# Changing a nanobody against an MmcQ-like protein

The target is a bacterial MmcQ-like protein: MDIEEFRDYCLSLPLTEETTPFDETTLVYKIGGRMYACADMADFGWVAVKCDPDEALRLRERYPEVGEAWHFDKRHWNGIRTDGDLPEAFIREQIRNSYLLVVHRNVTPRSLRDEILRCIEKQGLSE

The starting nanobody, numbered sequentially along its chain: DVQLQASGGGSVQAGGSLRLSCVASQNLSIFTIVGWYRQVPGSQRERVALIFRTIIRYAGSVEGRFTISRDNAKNSIYLQMNNLKPEDSAVYYCRAATRERYWGQGTQVTVSS

Computed backbone of the complex, before any changes:
Amino acid sequence: MDIEEFRDYCLSLPLTEETTPFDETTLVYKIGGRMYACADMADFGWVAVKCDPDEALRLRERYPEVGEAWHFDKRHWNGIRTDGDLPEAFIREQIRNSYLLVVHRNVTPRSLRDEILRCIEKQGLSE
Amino acid sequence: DVQLQASGGGSVQAGGSLRLSCVASQNLSIFTIVGWYRQVPGSQRERVALIFRTIIRYAGSVEGRFTISRDNAKNSIYLQMNNLKPEDSAVYYCRAATRERYWGQGTQVTVSS
Repeated sequence: MDIEEFRDYCLSLPLTEETTPFDETTLVYKIGGRMYACADMADFGWVAVKCDPDEALRLRERYPEVGEAWHFDKRHWNGIRTDGDLPEAFIREQIRNSYLLVVHRNVTPRSLRDEILRCIEKQGLSE
Repeated sequence: DVQLQASGGGSVQAGGSLRLSCVASQNLSIFTIVGWYRQVPGSQRERVALIFRTIIRYAGSVEGRFTISRDNAKNSIYLQMNNLKPEDSAVYYCRAATRERYWGQGTQVTVSS
């Protein structure tokens, strides 16, 4: 997966915002003001995604391309290599799961979350 | 609606140079990404050069020979191609993206030995 494919997939998720809140080269994708994916434009070789803590540990154990997300809470964030042997579909699934996790667990107020969930249903995100 | 018009292709001998141009129908400053792609018949379109915000990237096969640039005053994206090789022969496409993605029409580049 290259940087353009990564950007295209994130922006295909309903109501995603593309931001550079830390510096000129660090991409952060947000939903409802909450970060769900992060990558470095200048040196694209991994992405950080949010993950359920138990699933995060299981993925790191199973896949050498999945590790701790540098500079993030290591319990809730994985780093995923984009330049290894992982199928693009696997990486897209991790991004999608992060997006949904953040919507369900972190987005406030409830009215904003419900609006996002309605857009997800309308656009058929499961597809 | 955004339209992109690519031009500047042609025939040149190996070692020669060409400059491709792509004119946008809207203010070029709205695009987060601009780039050049090329395609040989029967193959997938490959990225040749990219400007993503302030970051410039090249395909390894063209690095050091090709230079992408943008001129916001002229709404134009350029590809300077130096030391051309026969394997650079392809149809070249410009691309620009906001949240949506736009392609230019192709311009043929043919490099002969």

Every structure and outcome here is a computational prediction, and none comes from an assay.

## 1. F52D/R101K

This variant changes the binder's F52 in CDR2 and R101 in CDR3. Neither has known contacts, since the starting design cannot be placed reliably on the target. Within the binder, F52D/R101K decreases predicted affinity. The pose remains uncertain, so contacts cannot explain the drop, and the parent sequence stays.

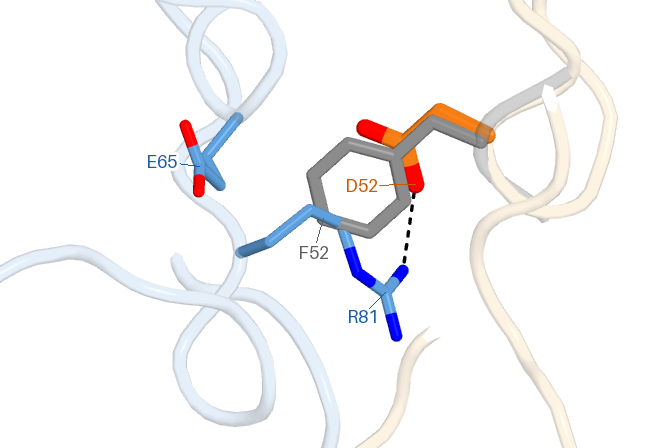
F52D near target E65 and R81, with the old binder overlaid on the new pose (old side chain gray, new orange, target residues blue). Dashes in these pictures mark polar contacts in a single prediction; the text counts only contacts that most of the models share.

## 2. R57K/A97S

Still without a trustworthy pose, the binder changes at R57 in CDR2 and A97 in CDR3. Carrying R57K/A97S, it forms a stronger predicted interaction and becomes the parent sequence.

A pose now emerges. K57 rests against target A42 and hydrogen-bonds to its backbone, while S97 grazes target R7. Either change could be responsible.

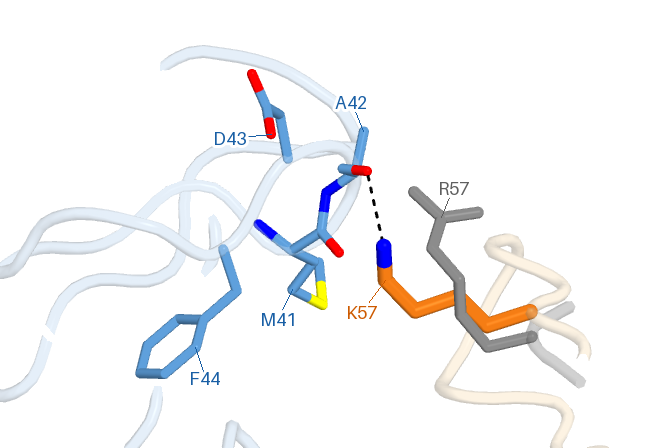
R57K with target M41, A42, D43 and F44.

## 3. I33D/T54S

In CDR1, I33 packs against R7 on a target helix, and in CDR2, T54 just brushes target E24. The binder is changed by I33D/T54S, and a large impairment in predicted binding follows.

The pose is no longer reliable, and both changes are dropped. Aspartate might seem a good partner for arginine, but it probably sacrifices nonpolar packing and brings negative charge near target E4.

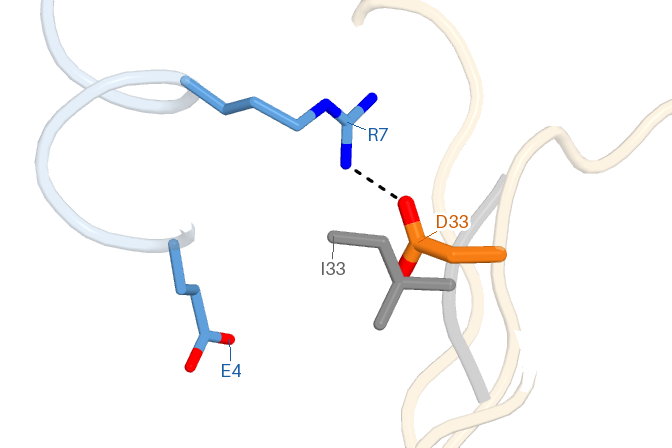
I33D with target E4 and R7.

## 4. I33L/R95K

Binder I33 leans on target R7, while R95 in CDR3 forms a salt bridge with target E4. The predicted binding call for I33L/R95K is a large gain, and both changes carry forward.

L33 reaches both E4 and R7, and K95 keeps the salt bridge. Binder T32 trades packing on R7 for a hydrogen bond to target E18, F52 picks up E18 too, and Y37 replaces L50 against E4. These conservative changes seem to let the whole face settle more snugly, though their shares cannot be separated.

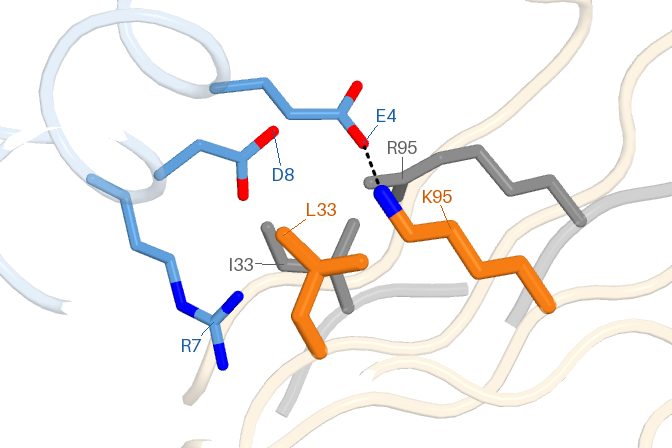
I33L/R95K with target E4, R7 and D8.

## 5. L33I/F52Y

Binder L33 touches target E4 and R7, and F52 lies across target I3, R7, E18, L27 and M41. Judged against the parent sequence, L33I/F52Y confers diminished predicted binding and is set aside.

Y52 keeps that packing and hydrogen-bonds to E18, and binder R99 gains target L11. However, I33 and Y37 lose packing on E4, binder T32 loses its bond to E18, and R53 loses its bond to the E18 backbone. The new hydroxyl may simply displace other partners.

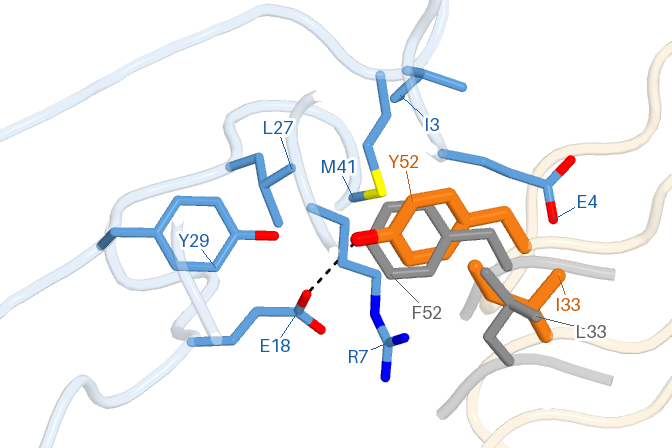
F52Y/L33I with target I3, E4, R7, E18, L27 and M41.

## 6. R53K/T54S

In CDR2, R53 packs on target E18, T20 and M41, holding E18 by a salt bridge and a backbone hydrogen bond. T54 rests on target E24. Benchmarked against the parent sequence, R53K/T54S ranks about equally for predicted binding and is not kept.

K53 retains only the packing, while S54 bonds to the E24 backbone. Either the effects offset each other, or packing matters more than the salt bridge.

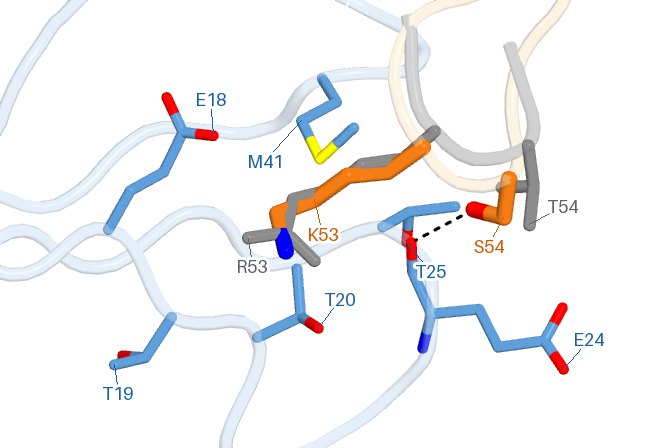
R53K/T54S with target E18, T20, E24 and M41.

## 7. T98F/R101K

In CDR3, the backbone of T98 hydrogen-bonds to target R7, and R101 pairs with target D8. T98F/R101K does not appreciably alter predicted affinity, so the parent sequence stays.

F98 makes the same backbone bond, which needs no particular side chain. K101 preserves the salt bridge and adds some packing on D8.

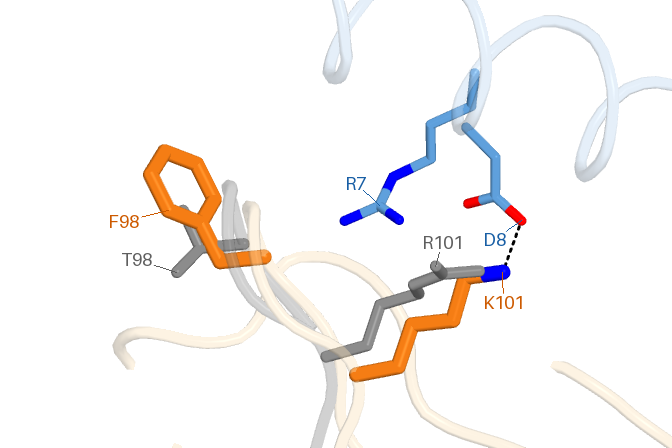
T98F/R101K with target R7 and D8.

## 8. F52L/S97A

Binder F52 covers the patch around target I3 and M41, while S97 bonds to target R7 through both backbone and side chain. Carrying F52L/S97A, the binder forms a predicted interaction that roughly matches that of the parent sequence, which remains in place.

L52 touches only M41, and A97 keeps just the backbone bond. Binder T54 leaves target E24, while K57 gains a bond to the M41 backbone. Neither the ring nor the hydroxyl appears essential.

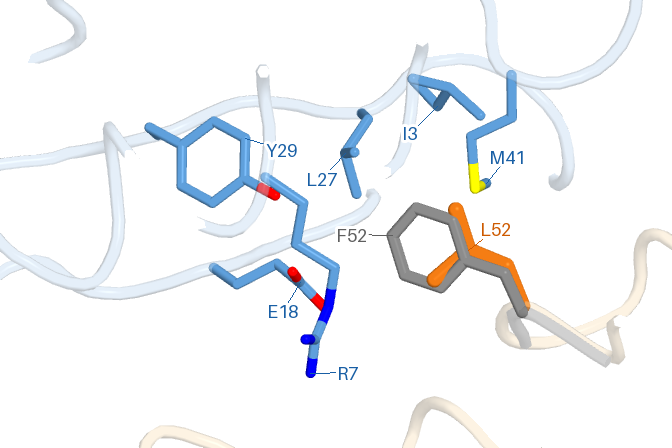
F52L with target I3, R7, E18, L27 and M41.

## 9. L50Q/S97A

L50 in CDR2 only skims target E4, and S97 holds target R7. The binder is changed by L50Q/S97A, and predicted binding is badly impaired. The variant is discarded.

Q50 hydrogen-bonds to E4, but A97 loses the side-chain bond, and binder T32, Y37 and T54 lose contacts with target E18, E4 and E24, respectively. Since S97A was tolerated alongside F52L, suspicion falls on glutamine disturbing the fit around E4.

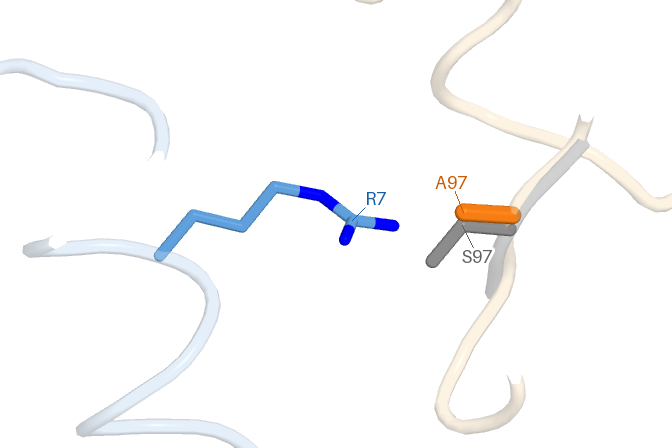
S97A with target R7.

## 10. K57N/K95M

Binder K57 bonds to the backbone of target A42, and K95 pairs with target E4. The call for K57N/K95M is a large loss in predicted binding, so both lysines stay.

No dependable pose remains. Methionine cannot form the salt bridge, and asparagine may be too short to reach A42. Losing both positive charges probably also hurts against this acidic surface.

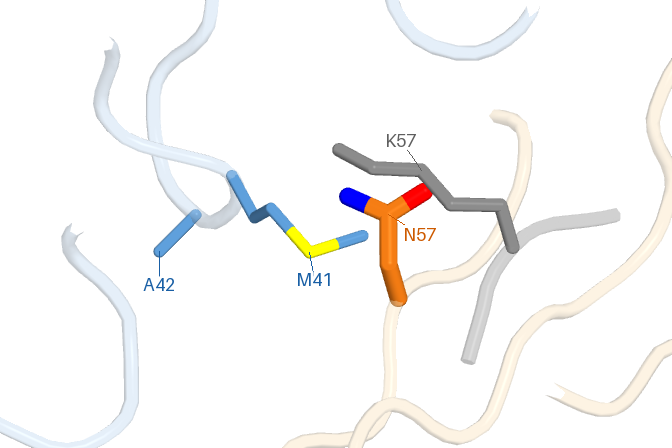
K57N with target M41 and A42.

## 11. R53H/S97Q

Binder R53 grips target E18, and S97 bonds to target R7. Relative to the parent sequence, R53H/S97Q confers sharply diminished predicted binding and is dropped.

H53 hydrogen-bonds to E18 and still touches target T20 and M41, but loses the salt bridge and packing on E18. Q97 swaps the side-chain bond to R7 for one to target D8, and binder T54 leaves target E24. Similar bonds were lost harmlessly before, so reduced packing at 53 or crowding at 97 seems likelier.

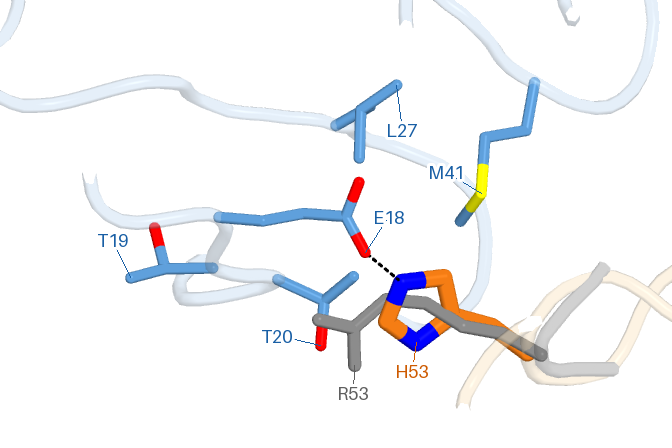
R53H with target E18, T20 and M41.

## 12. T32S/S97L

T32 in CDR1 hydrogen-bonds to target R7 and E18, and S97 also engages R7. T32S/S97L ranks far below the parent sequence for predicted binding and is not kept.

The binder can no longer be placed with confidence. Serine retains a hydroxyl at 32, so leucine's bulk at 97 is a plausible cause, though threonine's methyl may matter too.

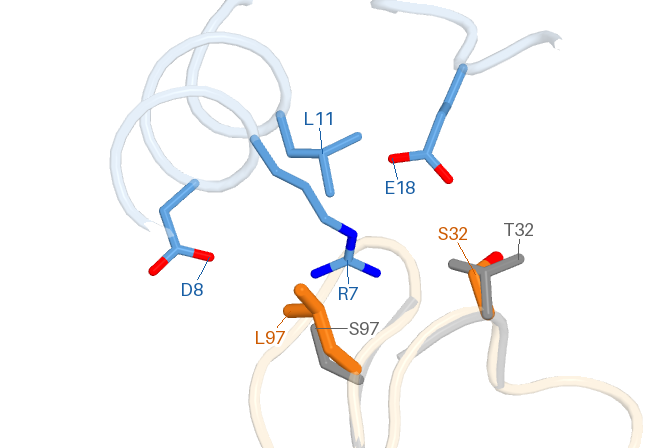
T32S/S97L overlaid on the earlier design's pose, with target R7, D8, L11 and E18.

## 13. F52L/R101S

Binder F52 spans target I3, R7, E18, L27 and M41, and R101 forms a salt bridge with target D8. F52L/R101S increases predicted affinity, making this the parent sequence.

L52 packs on I3 and M41, while S101 has no lasting contact. Binder K57 again gains the M41 backbone, and T54 leaves target E24. The contacts do not explain the improvement, but the D8 salt bridge looks dispensable.

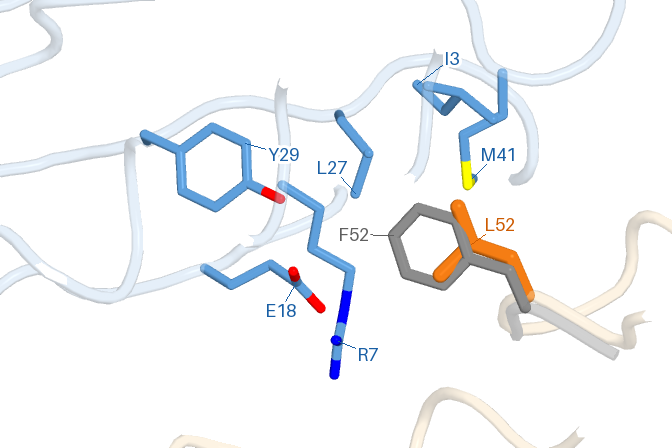
F52L with target I3, R7, E18, L27 and M41.

## 14. R53W/I55V

In CDR2, R53 pairs with target E18, and I55 rests on target M41 and A42. Carrying R53W/I55V, the binder forms a stronger predicted interaction, and both changes carry forward.

W53 hydrogen-bonds to E18 and lies across target E18, T19, T20 and M41. V55 touches target T25 and M41. Tryptophan offers a broad face and a hydrogen-bond donor, which plausibly outweigh the lost charge, although valine may contribute.

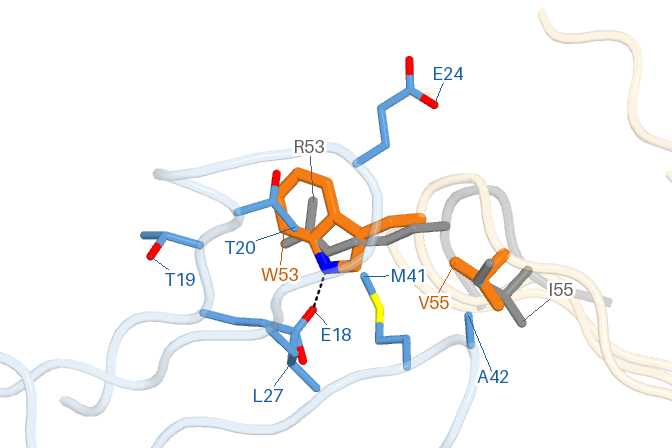
R53W/I55V with target E18, T19, T20, M41 and A42.

## 15. W53G/T98G

Binder W53 covers the target strand at E18 and T19, and T98 bonds to target R7 through its backbone. The binder is changed by W53G/T98G, and predicted binding is impaired. The parent sequence stays.

G98 keeps the backbone bond, but G53 makes no steady contact. The missing ring is the likely cost, perhaps along with floppier loops.

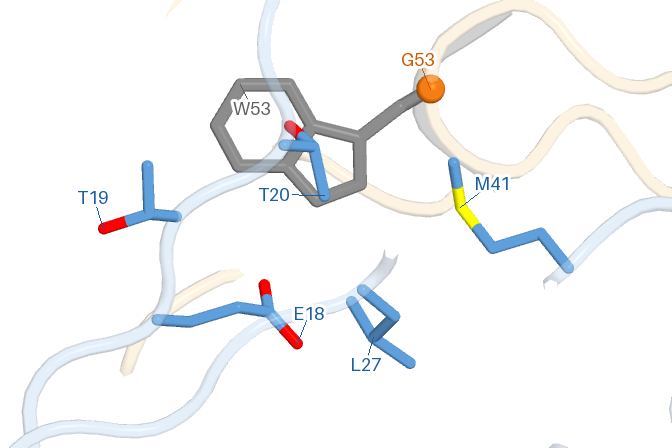
W53G with target E18, T19, T20 and M41.

## 16. L33Y/W53G

Binder L33 packs on target E4 and R7, while W53 lies over target E18. The predicted binding call for L33Y/W53G is a loss, and the variant is set aside.

Y33 keeps the packing and adds a hydrogen bond to E4. Binder L52 gains R7 and K57 gains packing on target A42, but T98 loses its bond to R7 and G53 has no stable partner. Both glycine variants at 53 fall behind, which points toward the ring without settling the value of Y33.

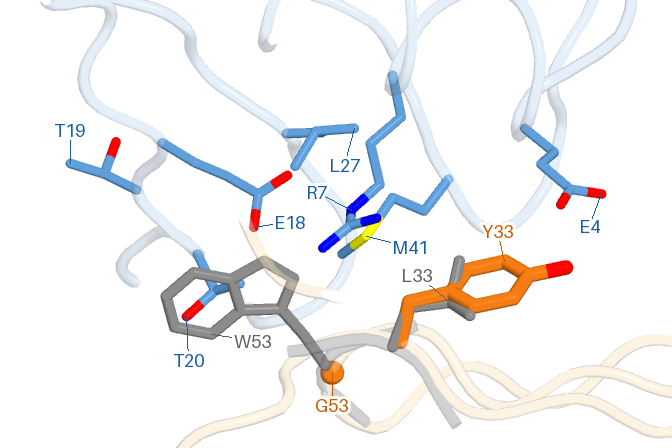
W53G/L33Y with target E4, R7, E18, T19, T20 and M41.

## What this target wants

The best design is variant 14, with a confidently modelled interface and far better predicted binding than the start: DVQLQASGGGSVQAGGSLRLSCVASQNLSIFTLVGWYRQVPGSQRERVALILWTVIKYAGSVEGRFTISRDNAKNSIYLQMNNLKPEDSAVYYCKASTRESYWGQGTQVTVSS

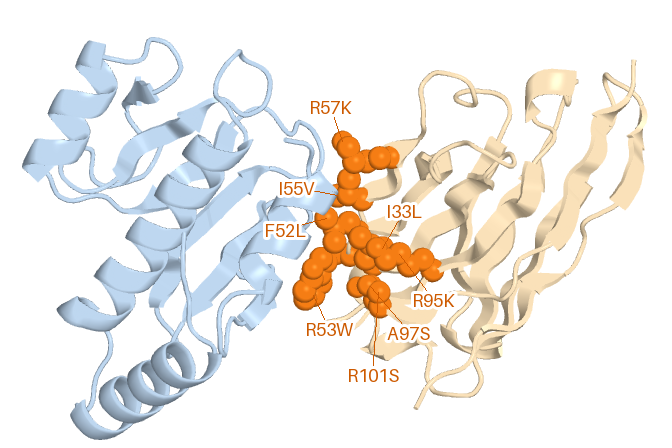
The final complex, with the target pale blue, the binder pale orange and side chains that differ from the start as orange spheres.

Around target E4, the predictions favor positive charge next to nonpolar packing. Binder K95 and framework R47 form salt bridges with it, R47 also pairs with target D2, and L33 and Y37 pack against it. Target R7 is held by hydrogen bonds from binder T32, S97 and the T98 backbone. Position 97 appears to need a small side chain, while 98 is more forgiving. Nearby, binder R99 bonds to the backbone of target L11, L13 and T16.

In CDR2, the predictions favor nonpolar L52 and V55 against target M41, and lysine at 57 reaching the target backbone. Position 53 seems to want a large side chain that covers target E18 and T20, with tryptophan in the best design. Binder position 101 needs no charge.

Allowing that every change was tested in a pair, the predictions argue against aspartate at 33, glutamine at 50, glycine or histidine at 53, bulk at 97, and removing the lysines at 57 and 95 together. An added hydrogen bond is no guarantee of progress, especially when neighboring contacts are lost with it.